The target is Bardet-Biedl syndrome 4 protein from Aculeata, possibly a single domain of it: MSCVSSCNLGIVFLTTGQPASAAIYLCAAVSAEPKNPTPYLLLGLALKRLDDLEGAERSLTKAHALAPQDPLILINYAVVLDTRGKQANATEILTALNDIMAVVDVDTQISQMAKKLSKKLQREKTEVNTNQELSAAESEERQLSADEV

The starting nanobody, numbered sequentially along its chain, is: QVQLVESGGGSVQAGGSLRLSCVASGDIDSLYIVGWFRQAPGKEREGVAALFLKSRNTYYADSVKGRFTVSLDNAKNTVYLQMNSLKPEDTALYYCAAALTGEGSLTREQKMDYWGQGTQVTVSA

Computed backbone of the complex, before any changes:
Amino acid sequence: MSCVSSCNLGIVFLTTGQPASAAIYLCAAVSAEPKNPTPYLLLGLALKRLDDLEGAERSLTKAHALAPQDPLILINYAVVLDTRGKQANATEILTALNDIMAVVDVDTQISQMAKKLSKKLQREKTEVNTNQELSAAESEERQLSADEV
Amino acid sequence: QVQLVESGGGSVQAGGSLRLSCVASGDIDSLYIVGWFRQAPGKEREGVAALFLKSRNTYYADSVKGRFTVSLDNAKNTVYLQMNSLKPEDTALYYCAAALTGEGSLTREQKMDYWGQGTQVTVSA
């Protein structure tokens, strides 16, 4: 089966809410054209819908390596990295996307997704800093109470 | 202030290579982006490549992707444009441009704060 045919079936299954069927045909597409970034992106989206985040990351890592300037690949890769708890890696990829958006116009949906992810990453940093400060204060308070006894 | 000086232009046969240099001087520590632009006869000036100085990310227009490479030599404060597999349609006046924090754009050249004088590249068929 050609990569074009497998990609077309993959797209149809994704748009009709059948990500497991999409993944089967998109696996065939990546085997047929291993240097084409498009099937890897689509496979990553299908695997993400299946909650196979490790597989989604592997597929998007390959898509990113093949097309490092593609804004649609960058945003989906950054989202999966963040969802997998790899906030530092997600921030690096989002920085690359923001750099590209500074020099070229992209689809508004991509810029909206980038803004949303940026806010989410900033909230996650703030929560971690606050929890660390609260834990340090609780440890200090417990120490003072022990000394009194 | 920042001064940009391009060099390395010239004439070459199709399929050949050239390396352009952009030497930056002055208050260069606050630069965010260095971009390469070109203007062919009868055409509007267009951005072809960019280097983001803090992230070290690069960007290339589709027309030059895979053939042109931007790099930085920090010791010399020089940004290079390596141009390989040159085509007659690459014939243009090439400009180095730079912008401060978040202002630069390859699609909105008015956002670039500093410009070089340009260096001519001519590619014969």

All structures and effects described here come from computation rather than measurement.

Trial 1 makes the substitutions I33M in CDR1 and E103G in CDR3. I33 only grazes target V103, and E103 has no steady contact. The pair is predicted to improve binding and gives the new working design. Neither new residue adds a contact, but binder Y32 now packs on target A102, and binder S105 and L106 hydrogen-bond to the backbone of target V103, while binder Y59 loses its packing on that valine. Glycine's flexibility may help CDR3 settle, though the two effects cannot be separated.

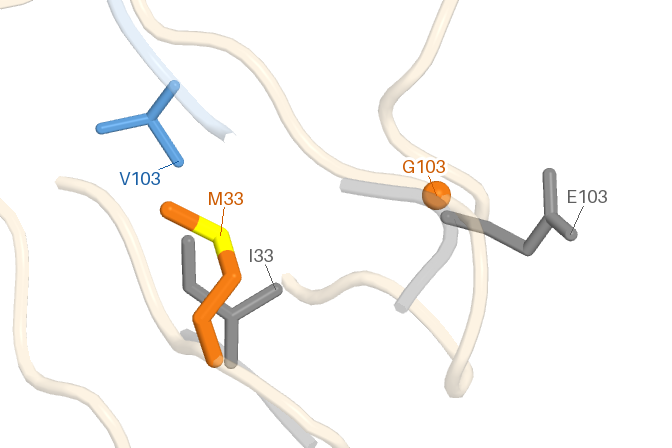
I33M and E103G are shown with target V103, with old side chains in gray, new ones in orange and target residues in blue. The close-ups each come from a single predicted structure, whose polar contacts are dashed; the discussion ignores those that don't recur across predictions.

Trial 2 combines T58Y in CDR2 with S105Y and L106Q in CDR3. T58 lies at the edge of target Q69, while the other two make the hydrogen bonds just described. The set is predicted to be advantageous and is carried forward. The pose shifts: Y105 packs on target S111 and K115, Q106 has no steady contact, and Y58 remains peripheral. Binder Y59 and R108 gain packing on target V103, although packing on target A96 and A102 is lost. The added burial of nonpolar surface may outweigh the lost hydrogen bonds.

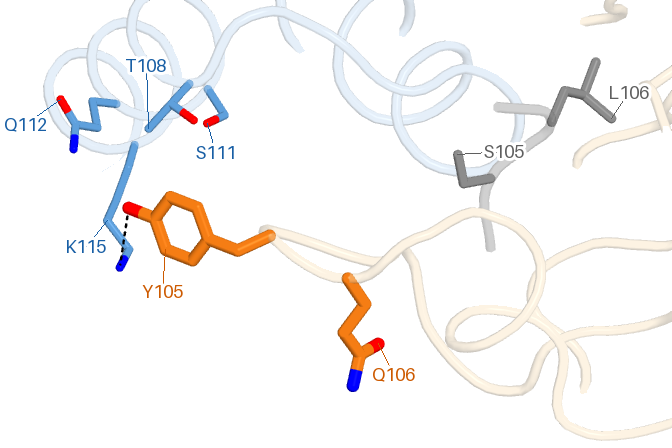
S105Y and L106Q are shown with target T108, S111, Q112 and K115.

Trial 3 tests S55N, Y58F and Y105F. S55, in CDR2, hydrogen-bonds to target D99, and the two tyrosines lie beside target Q69 and against target S111 and K115, respectively. The prediction is a large impairment of binding, and the working design stands. The variant cannot be placed reliably. Asparagine may be too long to reproduce serine's bond, but the two missing tyrosine hydroxyls could also contribute.

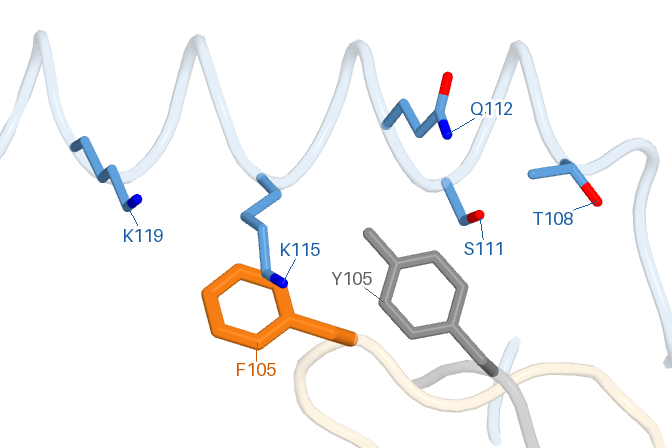
Y105F is shown with target S111, Q112, K115 and nearby residues.

Trial 4 makes Y59Q alone. This CDR2 tyrosine packs on target Q69, I100, V103 and V104. The substitution is predicted to be severely damaging and is dropped. No dependable pose emerges, probably because a narrow, polar glutamine cannot cover this largely hydrophobic patch as a ring does.

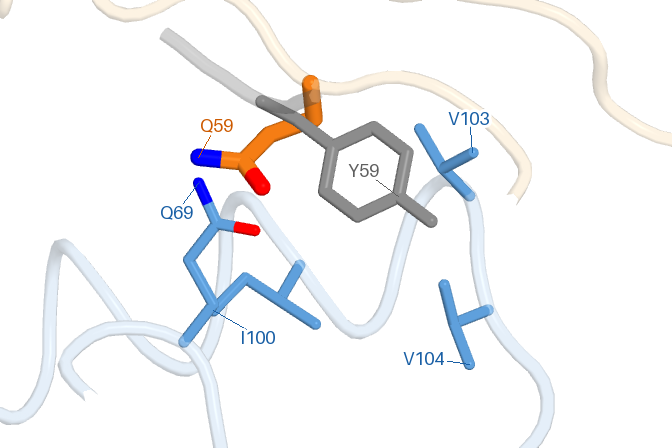
Y59Q is shown with target Q69, I100, V103 and V104.

Trial 5 pairs S55A with Y58T, changing the serine bonded to target D99 and the tyrosine that brushes target Q69. Binding is predicted to suffer, so neither is kept. Alanine has no hydroxyl to offer the aspartate, and in the shifted pose binder N57 also loses its bond to it. New packing on target I100 and V103 comes as binder F52 and Y59 slip off that valine. The lost hydrogen bonds are a plausible cause.

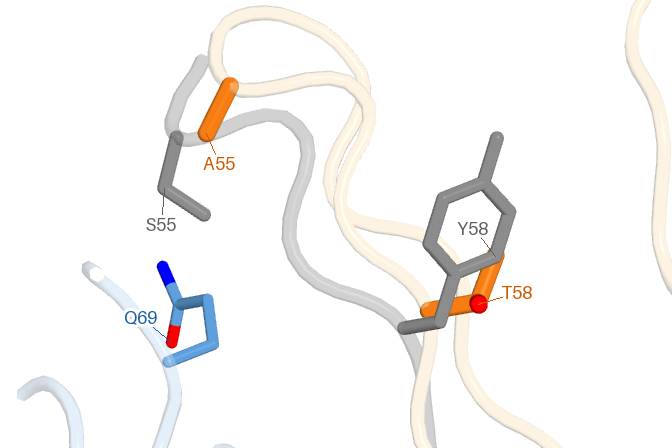
S55A and Y58T are shown with target Q69.

Trial 6 introduces S55T, again at the contact with target D99, and G102Y, at a CDR3 glycine that hardly reaches target A102. The pair is predicted to impair binding greatly and is discarded. Its pose is uncertain. Threonine keeps a hydroxyl, but its extra methyl group, or a ring in place of glycine, may crowd the site.

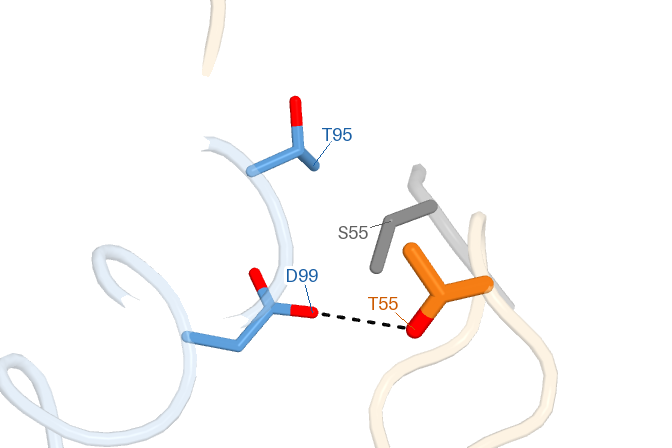
S55T is shown with target T95 and D99.

Trial 7 changes the same glycine with G102M and adds Y105F at the tyrosine resting on target S111 and K115. These are predicted to be damaging, and the working design is retained. M102 packs on target N98, and F105 on target N98, M101, A114 and K115, while binder R108 loses its packing on target V103. The new contacts may matter less than that loss, or than glycine's backbone freedom.

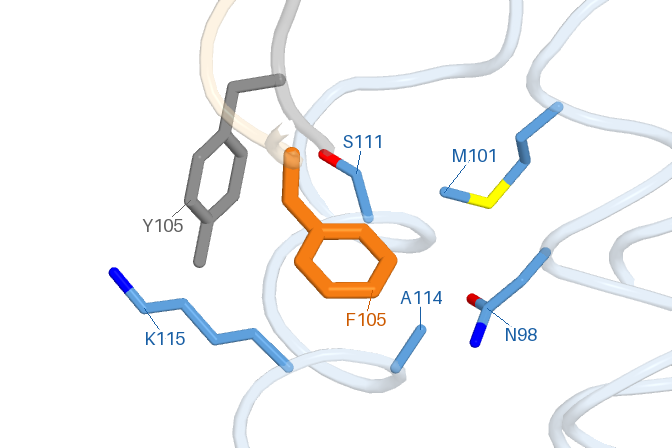
Y105F is shown with target N98, M101, S111, A114 and K115.

Trial 8 brings together N57D in CDR2 with Y105M and K111P in CDR3. N57 hydrogen-bonds to target D99, and Y105 lies on target S111 and K115. K111 bonds to the backbone of target M101 and packs on target A102. Predicted binding is heavily impaired, and the set is rejected. No pose is well defined. D57 would put a negative charge beside the target's aspartate, and proline could distort CDR3, so several explanations are possible.

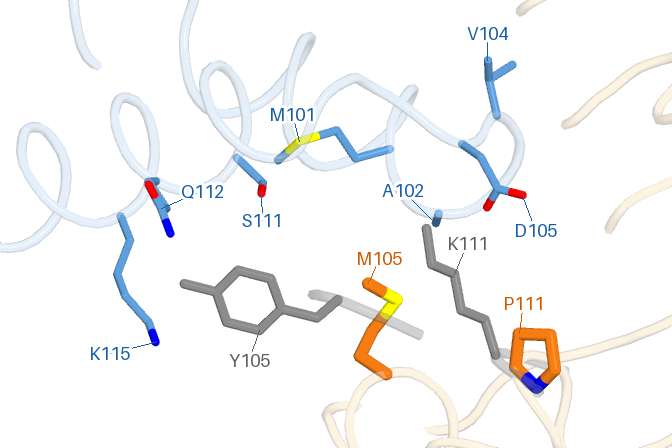
Y105M and K111P are shown with target M101, A102, S111, K115 and their neighbors.

Trial 9 tries F52H and Y58L in CDR2. F52 packs on target D99 and V103, whereas Y58 is marginal to the interface. The pair is predicted to be highly damaging and is not adopted. The complex has no reliable arrangement, perhaps because the smaller, more polar histidine is a poor partner for valine.

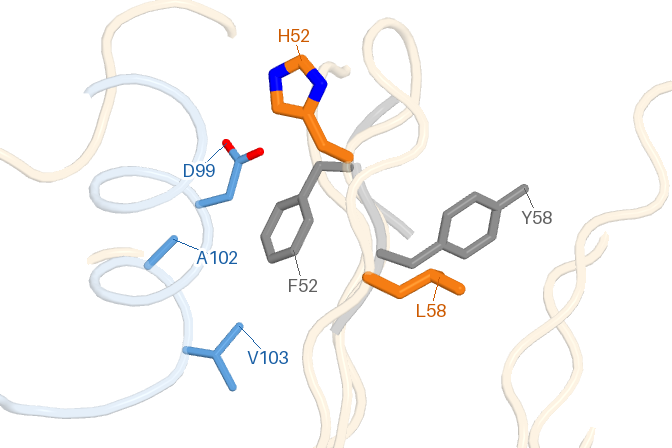
F52H and Y58L are shown with target D99, A102 and V103.

Trial 10 combines N57K with R108L. N57 bonds to target D99, and R108, in CDR3, packs on target V103 and makes a backbone hydrogen bond to target D105. A large loss of binding is predicted, leaving the working design in place. L108 preserves both contacts, but K57 finds no steady partner, and binder F52 comes off target V103. A new backbone bond from binder G47 to that valine does not appear to compensate. Position 57 is the likelier cause, suggesting that an opposite charge cannot replace a well-placed hydrogen bond.

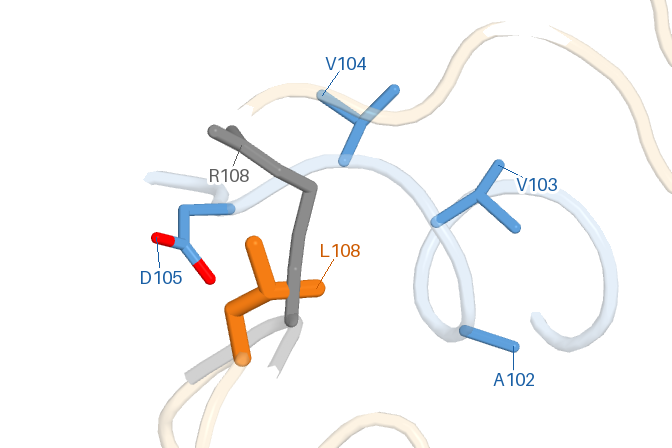
R108L is shown with target A102, V103, V104 and D105.

Trial 11 makes F52R, R108H and K111Y. F52 and R108 both pack on target V103, and K111 contacts target M101 and A102. The combination is predicted to impair binding sharply and is set aside. In a shifted pose, R52 scarcely reaches target D99, and H108 moves to target A102. Y111 bonds to D99, but binder S55 and N57 no longer do. Binder positions 52, 59 and 108 all leave target V103, and although binder A50 now packs there, the interface seems to have lost its main supports.

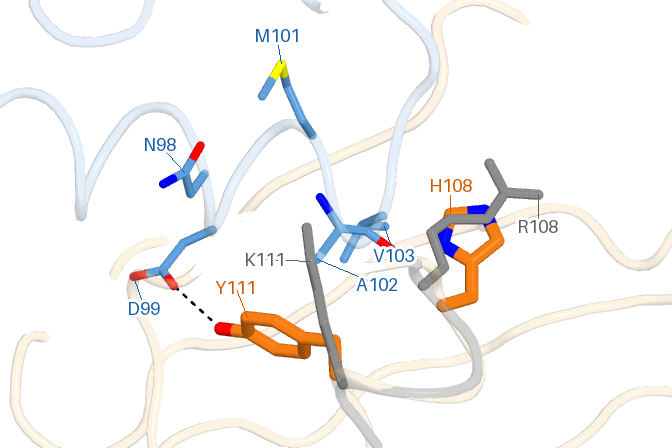
R108H and K111Y are shown with target D99, M101, A102, V103 and N98.

Trial 12 couples Y59K, at the ring covering target Q69, I100, V103 and V104, with G103A, at a glycine without steady contacts. The predicted damage is large, and both are dropped. As with Y59Q, no trustworthy pose results. Putting a charge on the hydrophobic patch is probably enough to explain this, so little is learned about G103A.

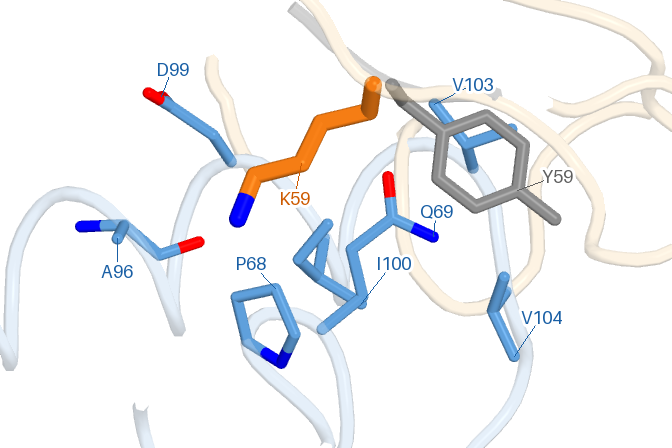
Y59K is shown with target Q69, I100, V103, V104 and surrounding residues.

Trial 13 tests Y32L, S55N and Y105Q. Y32, in CDR1, both packs on and hydrogen-bonds to target D99, S55 bonds to the same residue, and Y105 meets target S111 and K115. Together they are predicted to be very damaging, so the working design is unchanged. The variant has no clear pose, possibly because two of the aspartate's partners are altered at once.

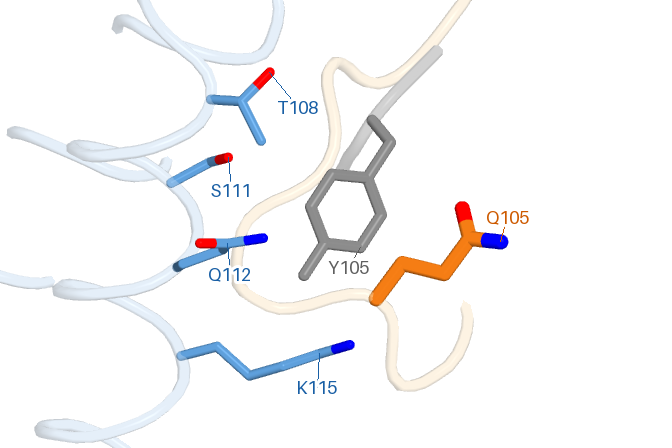
Y105Q is shown with target T108, S111, Q112 and K115.

Trial 14 isolates Y32L at that contact with target D99. It too is predicted to impair binding severely and is not kept. The pose is again unreliable, so this substitution could account for the previous result by itself. Leucine cannot donate a side-chain hydrogen bond, which suggests that the tyrosine hydroxyl matters, perhaps along with its ring.

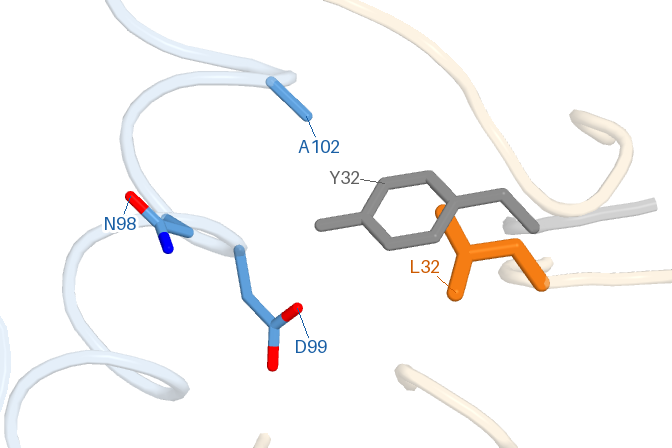
Y32L is shown with target N98, D99 and A102.

Trial 15 makes R108W alone, replacing the arginine that packs on target V103 and has a backbone bond to target D105. The substitution is predicted to improve binding and enters the working design. W108 still packs on V103, and binder Y32, M33 and N57 gain packing on target A102, V103 and A96, respectively. The bonds to target D105 and M101 disappear, as does the packing on target K115. The broad indole ring probably suits the valine better and seats the binder more snugly on its helix.

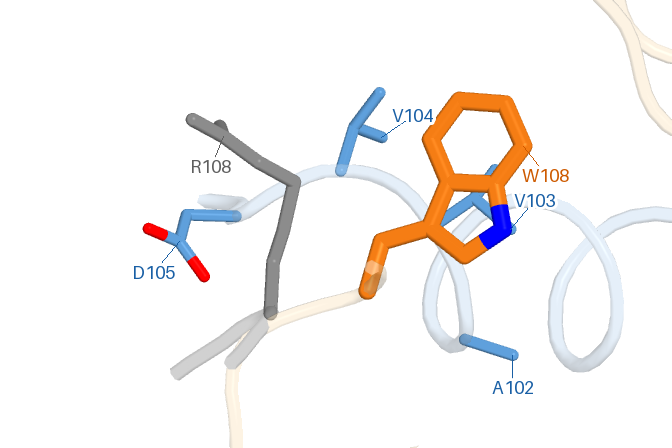
R108W is shown with target A102, V103, V104 and D105.

The best design carries I33M, T58Y, E103G, S105Y, L106Q and R108W. It has a confidently modelled interface and is predicted to bind far better than the starting nanobody: QVQLVESGGGSVQAGGSLRLSCVASGDIDSLYMVGWFRQAPGKEREGVAALFLKSRNYYYADSVKGRFTVSLDNAKNTVYLQMNSLKPEDTALYYCAAALTGGGYQTWEQKMDYWGQGTQVTVSA

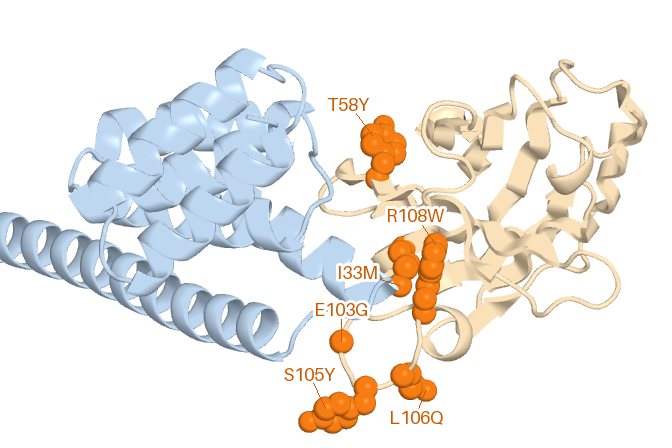
The final complex is shown with the target in pale blue, the binder in pale orange and the substituted side chains as orange spheres.

The predictions favor a binder that grips two neighboring features of one target helix. Target D99 calls for neutral hydrogen-bond donors of the right length, supplied by binder Y32, S55 and N57. Target V103 calls for large, mostly aromatic side chains: binder F52, Y59 and W108, supported by M33, with Y59 also covering target Q69, I100 and V104. Backbone hydrogen bonds involving binder Y60 and K111 secure the edges at target Q69 and A102.

The predictions argue most directly against giving up the tyrosines at binder positions 32 and 59. More tentatively, since these substitutions came in combinations, they disfavor replacing S55, putting a charge at 57, making 52 polar or enlarging G102. Added contacts elsewhere are not expected to make up for a weaker hold on target D99 and V103.